The target is acylphosphatase.

Target sequence: MIRQRVIVHGRVQAVGFRFSARVEAQRLGVSGWIKNRSDGAVEAEIEGEAAAVDAMLSWLDEGPPGADVTSMSTADLAPTGERGFRVVS

Starting nanobody, numbered sequentially along the chain: EVQLVESGGGLVQPGGSLTLSCAASGFSVSSRPMAWYRQAPGKKRELVAGIRRFGGTEYMDSVKGRFTISRDNAKNSVYLQMNSLRAEDTAVYYCATSNRFSFRGLGRDPDALWGQGTLVTVSS

Co-folded model of the target and the binder:
Amino acid sequence: MIRQRVIVHGRVQAVGFRFSARVEAQRLGVSGWIKNRSDGAVEAEIEGEAAAVDAMLSWLDEGPPGADVTSMSTADLAPTGERGFRVVS
Amino acid sequence: EVQLVESGGGLVQPGGSLTLSCAASGFSVSSRPMAWYRQAPGKKRELVAGIRRFGGTEYMDSVKGRFTISRDNAKNSVYLQMNSLRAEDTAVYYCATSNRFSFRGLGRDPDALWGQGTLVTVSS
Repeated sequence: MIRQRVIVHGRVQAVGFRFSARVEAQRLGVSGWIKNRSDGAVEAEIEGEAAAVDAMLSWLDEGPPGADVTSMSTADLAPTGERGFRVVS
Repeated sequence: EVQLVESGGGLVQPGGSLTLSCAASGFSVSSRPMAWYRQAPGKKRELVAGIRRFGGTEYMDSVKGRFTISRDNAKNSVYLQMNSLRAEDTAVYYCATSNRFSFRGLGRDPDALWGQGTLVTVSS
């Protein structure tokens, strides 16, 4: 189990990003949360098996149709045991 | 210096097979997502197949079941096995990578690394 903080930059708000991310996280078995930031970025924490987190990072870097991801940064976190994936406003 | 060199292209009849190779230098093929793209005359470069750092693979719909991407860490190489080839598969095939996590956006990533390409011609 690994956990990562992710910041996604670009045209990533108001394009269904967070709700599409929840669908993908559920499909991959990834836990955590996702929210819009006041600076226009999308922030997430994702937790799961290394291969599942890697697949989720790949999805976040592309985004849903209509999104334009220009950059993405990650930082390692300690796993928390969180279950489920939630959209935080 | 990082580099990708493709090989294995050639002329093949419809229904035939080819194996393309991509030899990497300057980085480990296991440390980054690796992808094959192709470009047919008059068309945009398109993703064919990709392999993520931890082994997950992805294929375009028209090649699923016919093409297989694989990676050999000992040879620091990535391969594309192409079976049941069709005239529509005629293109220059490129190996590509970047420091991004997704390989679908490589065409728009200014830091993406591309090989010089290898030509595959499917013709009777």

All structures and binding outcomes described here were predicted by computer, and none was measured.

## Design 1: Arg52→Ser

The substitution Arg52→Ser, in the binder's CDR2, was predicted to be severely damaging. Arginine had rested against the target's Ala55, and with serine the binder could not be placed reliably. Serine may simply be too short to reach that helix.

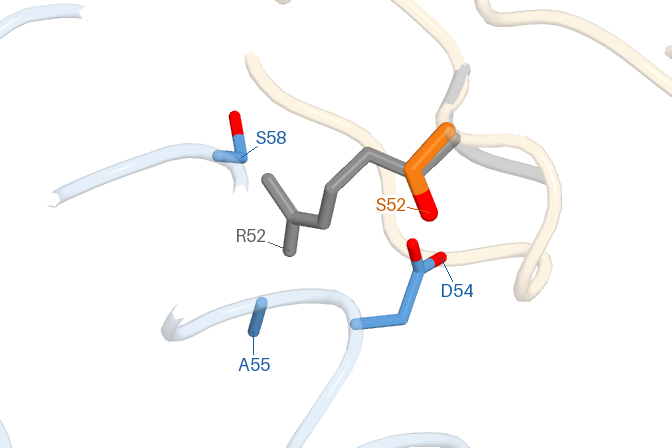
Arg52→Ser is overlaid on the earlier pose near target Asp54, Ala55 and Ser58, with the old side chain gray, the new one orange and target residues blue. The close-ups each come from a single predicted structure, whose polar contacts are dashed; the text goes by what most predictions agree on, which may be fewer bonds.

## Design 2: Arg52→Trp

With Arg52→Trp, the nanobody outperformed the start in silico and became the working design. The indole lay against target Asp54 and Ser58, suggesting that a broad, mostly nonpolar side chain suits this helical surface. Nearby, binder Phe54 reached target Gln4 and Val53, and binder Arg53 formed a hydrogen bond to target Thr74, although binder Ser102 lost its hold on target Asp61.

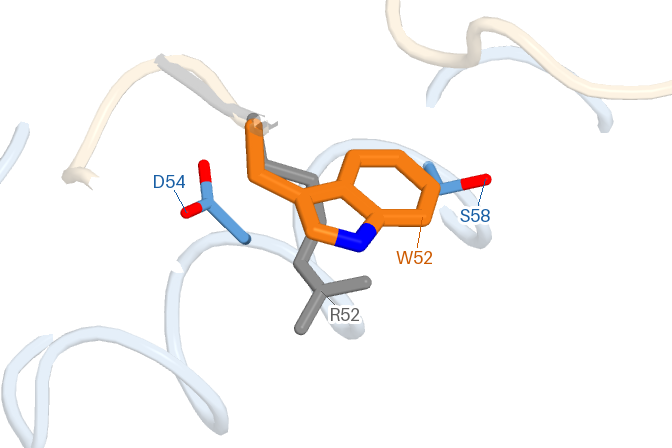
Arg52→Trp is shown in the new pose beside target Asp54 and Ser58.

## Design 3: Arg100→Lys

Arg100→Lys in CDR3 was predicted to be tolerated, with no real change, and was not kept. Arginine had packed against target Asp61, forming a salt bridge and a hydrogen bond to its backbone, whereas lysine only grazed target Ser71, Met72 and Ser73. The binder shifted, giving up the recent gains at Arg53 and Phe54 while Trp52 met target Leu57, Asp61 and Met72. These changes may have offset each other.

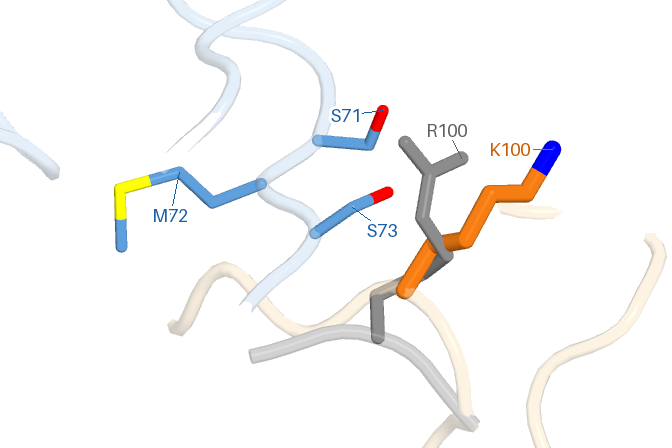
Arg100→Lys is shown in the new pose with target Ser71, Met72 and Ser73.

## Design 4: Phe101→Trp

The predicted effect of Phe101→Trp in CDR3 was negative. Phenylalanine had sat between the target's helix (Leu57, Asp61) and strand (Met72, Thr74), with its backbone hydrogen-bonded to Asp61. Tryptophan merely brushed the strand, probably because it was too bulky to settle there. A new salt bridge from binder Arg53 to target Asp76 did not compensate.

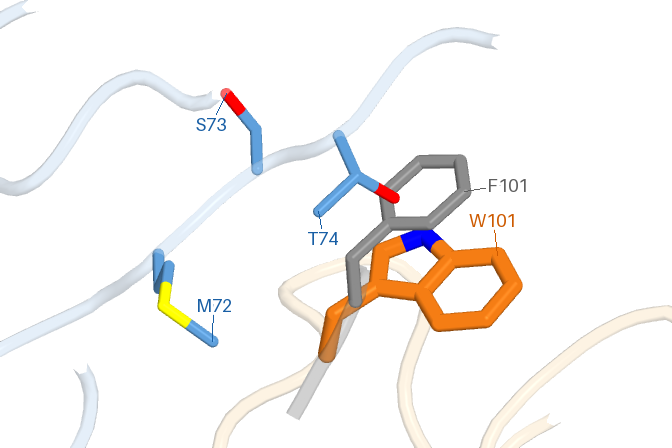
Phe101→Trp is shown in the new pose with target Met72, Ser73 and Thr74.

## Design 5: Arg53→Leu and Gly56→Thr

Together, the CDR2 substitutions Arg53→Leu and Gly56→Thr were predicted to be advantageous, and both entered the working design. Position 53 traded a hydrogen bond with target Thr74 for one from its backbone to target Asp54. Threonine bonded to the same aspartate through both backbone and side chain, where glycine had made little contact. Gathering donors around this acidic residue plausibly helped, though neither substitution was tested alone.

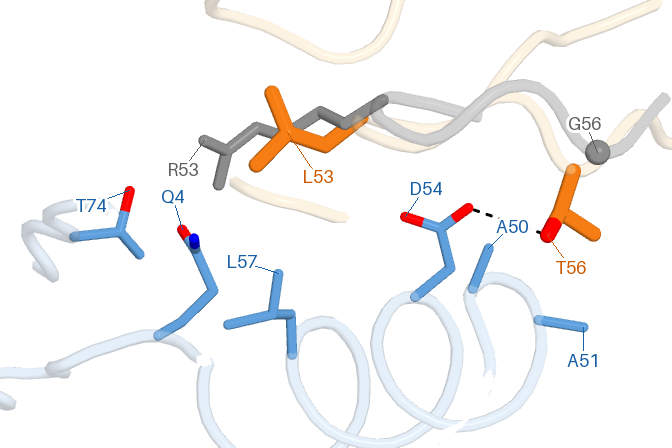
Arg53→Leu and Gly56→Thr appear with target Gln4, Ala50, Ala51, Asp54, Leu57 and Thr74.

## Design 6: Trp52→Asp and Phe101→Val

A design combining Trp52→Asp and Phe101→Val was predicted to bind far worse. It gave no dependable pose, so its contacts could not be read. Aspartate may have been repelled by target Asp54, against which the tryptophan had lain, and valine offered less surface to span target Leu57, Met72 and Thr74.

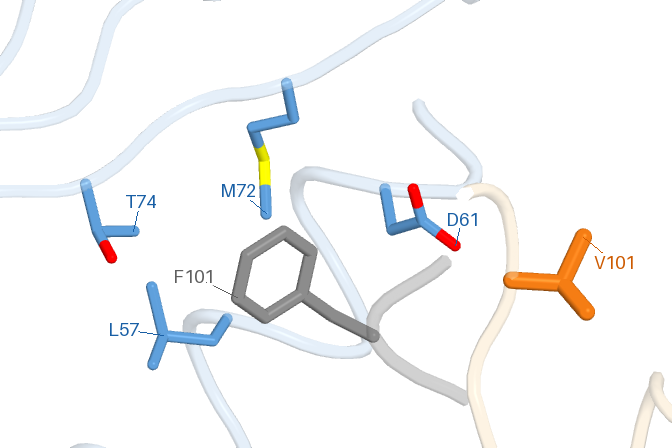
Phe101→Val is overlaid on the earlier pose among target Leu57, Asp61, Met72 and Thr74.

## Design 7: Phe54→Met and Phe101→Met

Phe54→Met in CDR2 and Phe101→Met in CDR3 were predicted to destabilize the complex greatly. Binder Phe54 had covered a largely nonpolar patch formed by target Ile2, Gln4, Ala50, Val53, Asp54 and Leu57, of which methionine retained only Ala50 and Asp54. Binder Met101 just skimmed target Met72 and Thr74. The pose moved, and binder Arg100 lost part of its contact with target Asp61. Flexible chains appeared to be poor replacements for the flat rings, though the share of each is unknown.

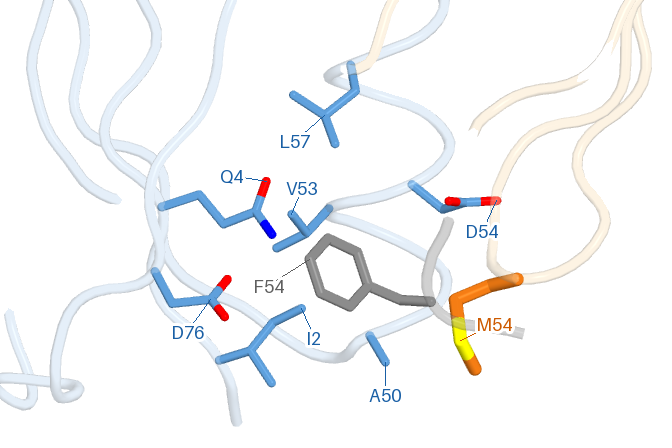
Phe54→Met is shown with target residues including Ile2, Ala50, Val53, Asp54 and Leu57.

## Design 8: Trp52→Ser and Phe54→Tyr

Pairing Trp52→Ser with Phe54→Tyr had a strongly negative predicted effect. No trustworthy arrangement of the complex emerged. Serine at 52 had done the same alone, so losing the indole against target Asp54 and Ser58 could be enough to explain this, leaving the tyrosine's part unresolved.

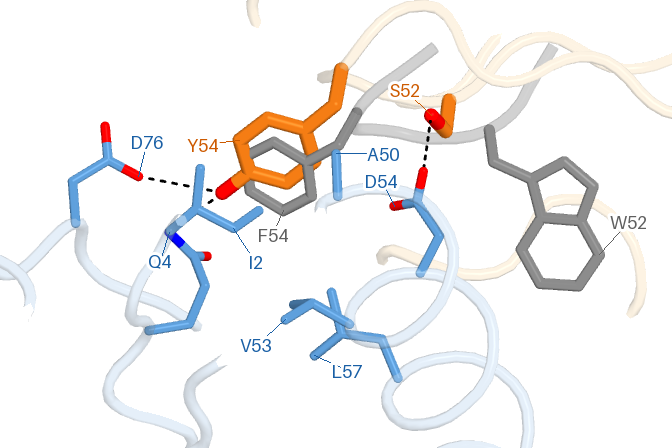
Phe54→Tyr and Trp52→Ser appear with target residues including Gln4, Val53, Asp54 and Leu57.

## Design 9: Phe101→Glu

The Phe101→Glu design underperformed badly in silico. Its position on the target was too uncertain to assign contacts. The likely cause was putting a negative charge where the ring had met the target's nonpolar Leu57 and Met72 and acidic Asp61.

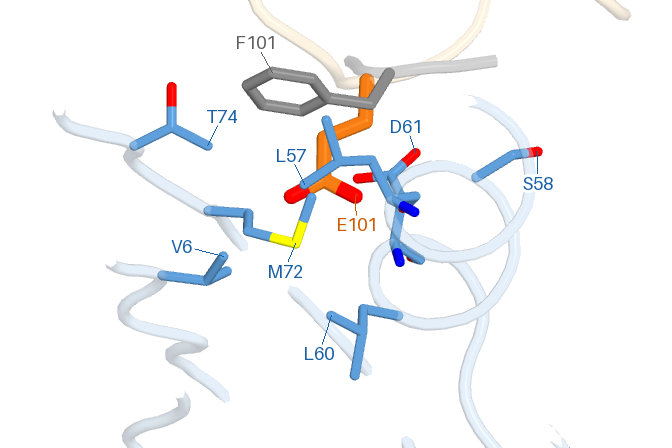
Phe101→Glu is overlaid on the earlier pose near target Leu57, Asp61, Met72 and Thr74.

## Design 10: Trp52→Leu and Arg100→Lys

With Trp52→Leu and Arg100→Lys, the nanobody was predicted to bind better, and it became the working design. Leucine stayed against target Asp54 but no longer covered target Ser58, which gained a hydrogen bond from the backbone of binder Phe101. Lysine gave up the salt bridge and lay only loosely by target Asp61 and Val69. Since lysine had been neutral earlier, leucine may have helped by leaving room for CDR3, but that earlier test had a different background and does not settle the credit.

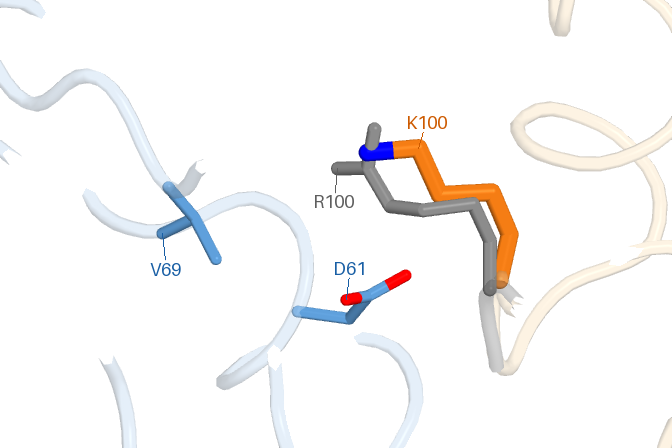
Arg100→Lys is shown beside target Asp61 and Val69.

## Design 11: Leu52→Val and Arg104→Phe

Leu52→Val, together with Arg104→Phe in CDR3, was predicted to be highly damaging. Valine still touched target Asp54, but the backbone hydrogen bonds from binder Leu53 to target Asp54 and from binder Phe101 to target Ser58 disappeared. Neither residue at 104 made lasting contact. The shorter, β-branched valine may have changed how the loops sat, although an indirect effect of Phe104 cannot be excluded.

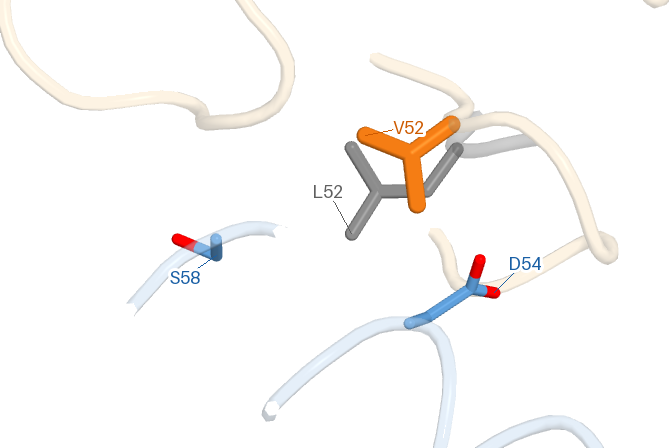
Leu52→Val is shown next to target Asp54 and Ser58.

## Design 12: Phe54→Tyr and Arg104→Lys

For Phe54→Tyr with Arg104→Lys, the predicted effect was sharply negative. Tyrosine preserved the ring's packing and added a hydrogen bond to target Gln4, while lysine came only into faint contact with target Glu62. These contacts do not explain the loss. One possibility is the cost of partly burying a hydroxyl.

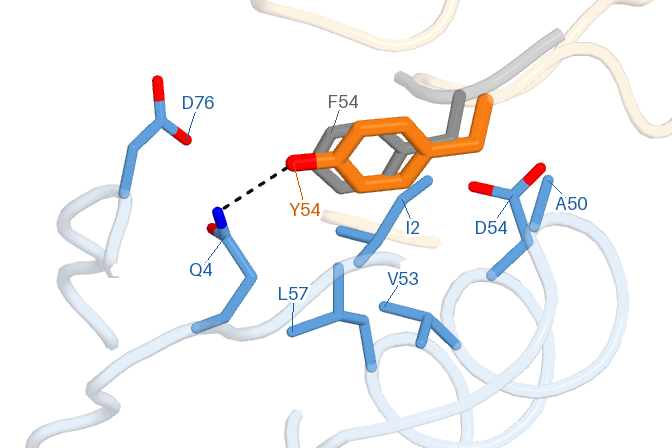
Phe54→Tyr appears among target residues including Ile2, Gln4, Val53 and Leu57.

## Design 13: Phe54→Tyr and Arg104→Asn

Combining Phe54→Tyr with Arg104→Asn gave a design predicted to bind much worse. Tyrosine again bonded to target Gln4, but no longer packed against it or target Leu57. Asparagine, like the arginine, had no stable contact. A similar loss with a different partner substitution points toward the tyrosine without isolating it.

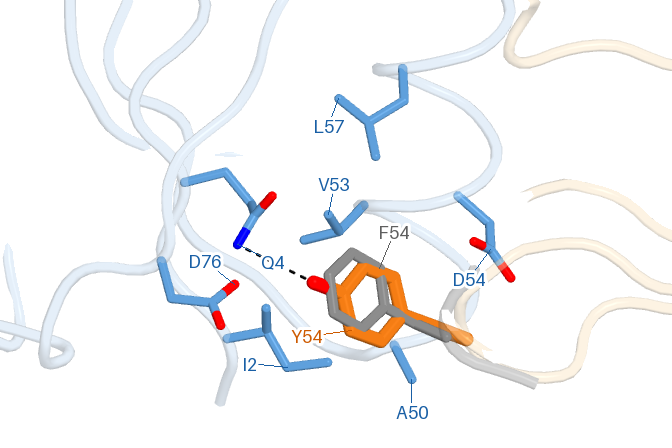
Phe54→Tyr is shown with target residues including Gln4, Ala50, Asp54 and Leu57.

## Design 14: Phe101→Val

On its own, Phe101→Val was predicted to destabilize the complex severely. Valine still met target Leu57, Asp61 and Met72, but lost target Thr74 and the backbone hydrogen bond to target Ser58. New contacts between binder Ser102 and target Asp61 did not make up for this. Nonpolar character alone seems insufficient at 101, and the tryptophan result suggests that size and shape must match too.

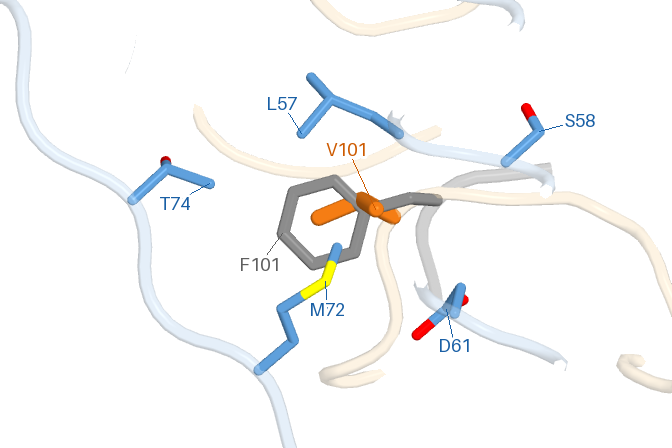
Phe101→Val is shown with target Leu57, Ser58, Asp61, Met72 and Thr74.

## Design 15: Leu52→Phe and Phe54→Tyr

The design carrying Leu52→Phe and Phe54→Tyr underperformed by a wide margin in silico. Phe52 lay against target Asp54 as leucine had, and tyrosine kept the ring's packing while bonding to target Gln4 and Asp76. Binder Phe101, however, lost its backbone bond to target Ser58. Either substitution could be responsible, but added hydrogen bonds at 54 again brought no net predicted benefit.

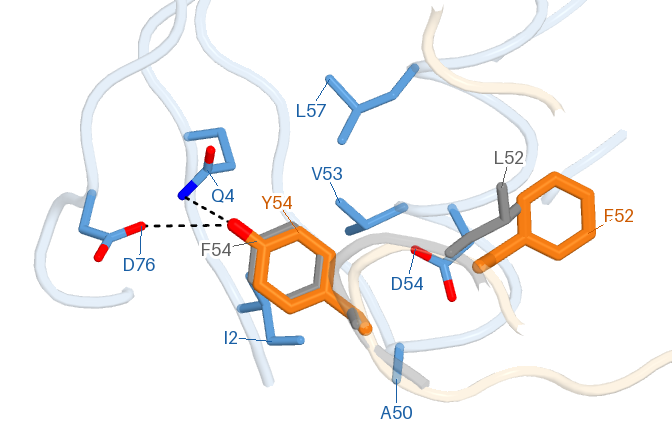
Phe54→Tyr and Leu52→Phe appear with target residues including Gln4, Asp54, Leu57 and Asp76.

## Design 16: Thr56→Leu

Thr56→Leu in CDR2 was predicted to be damaging. Leucine retained the packing and backbone hydrogen bond with target Asp54 but could not supply the side-chain bond, which suggests that threonine's hydroxyl contributes.

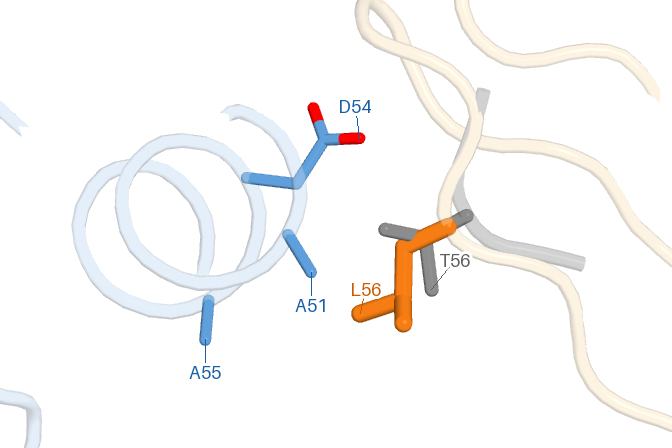
Thr56→Leu is shown beside target Ala51, Asp54 and Ala55.

## What the predictions favor

Design 10 was the best of the series and was predicted to bind far better than the start, with a confidently modelled interface. It carried Arg52→Leu, Arg53→Leu, Gly56→Thr and Arg100→Lys.

Final sequence: EVQLVESGGGLVQPGGSLTLSCAASGFSVSSRPMAWYRQAPGKKRELVAGILLFGTTEYMDSVKGRFTISRDNAKNSVYLQMNSLRAEDTAVYYCATSNKFSFRGLGRDPDALWGQGTLVTVSS

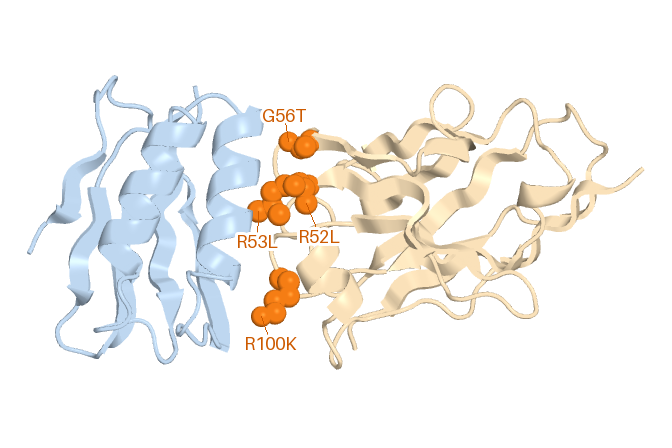
The final complex is shown with the target pale blue, the binder pale orange and side chains that differ from the start as orange spheres.

The predictions favor phenylalanine at binder positions 54 and 101. Phe54 covered the patch around target Ile2, Val53 and Leu57, while Phe101 spanned the helix and the strand bearing Met72 and Thr74, with backbone bonds to target Ser58 and Asp61. They also favor hydrogen-bond donors around target Asp54, supplied by the backbone of binder residues 53 to 56 and the Thr56 hydroxyl. At binder position 52, a sizeable nonpolar side chain fared best, with leucine in the top design and tryptophan ahead of arginine. A salt bridge from position 100 appeared dispensable.

The predictions argue against serine at binder position 52, leucine at 56, and tryptophan, valine or glutamate at 101. Aspartate, valine or phenylalanine at 52, methionine at 54 or 101, and tyrosine at 54 appeared only in unfavorable pairs, so their individual effects are less certain. Of these, tyrosine at 54 is the one most consistently disfavored, since every design containing it was predicted to bind far worse.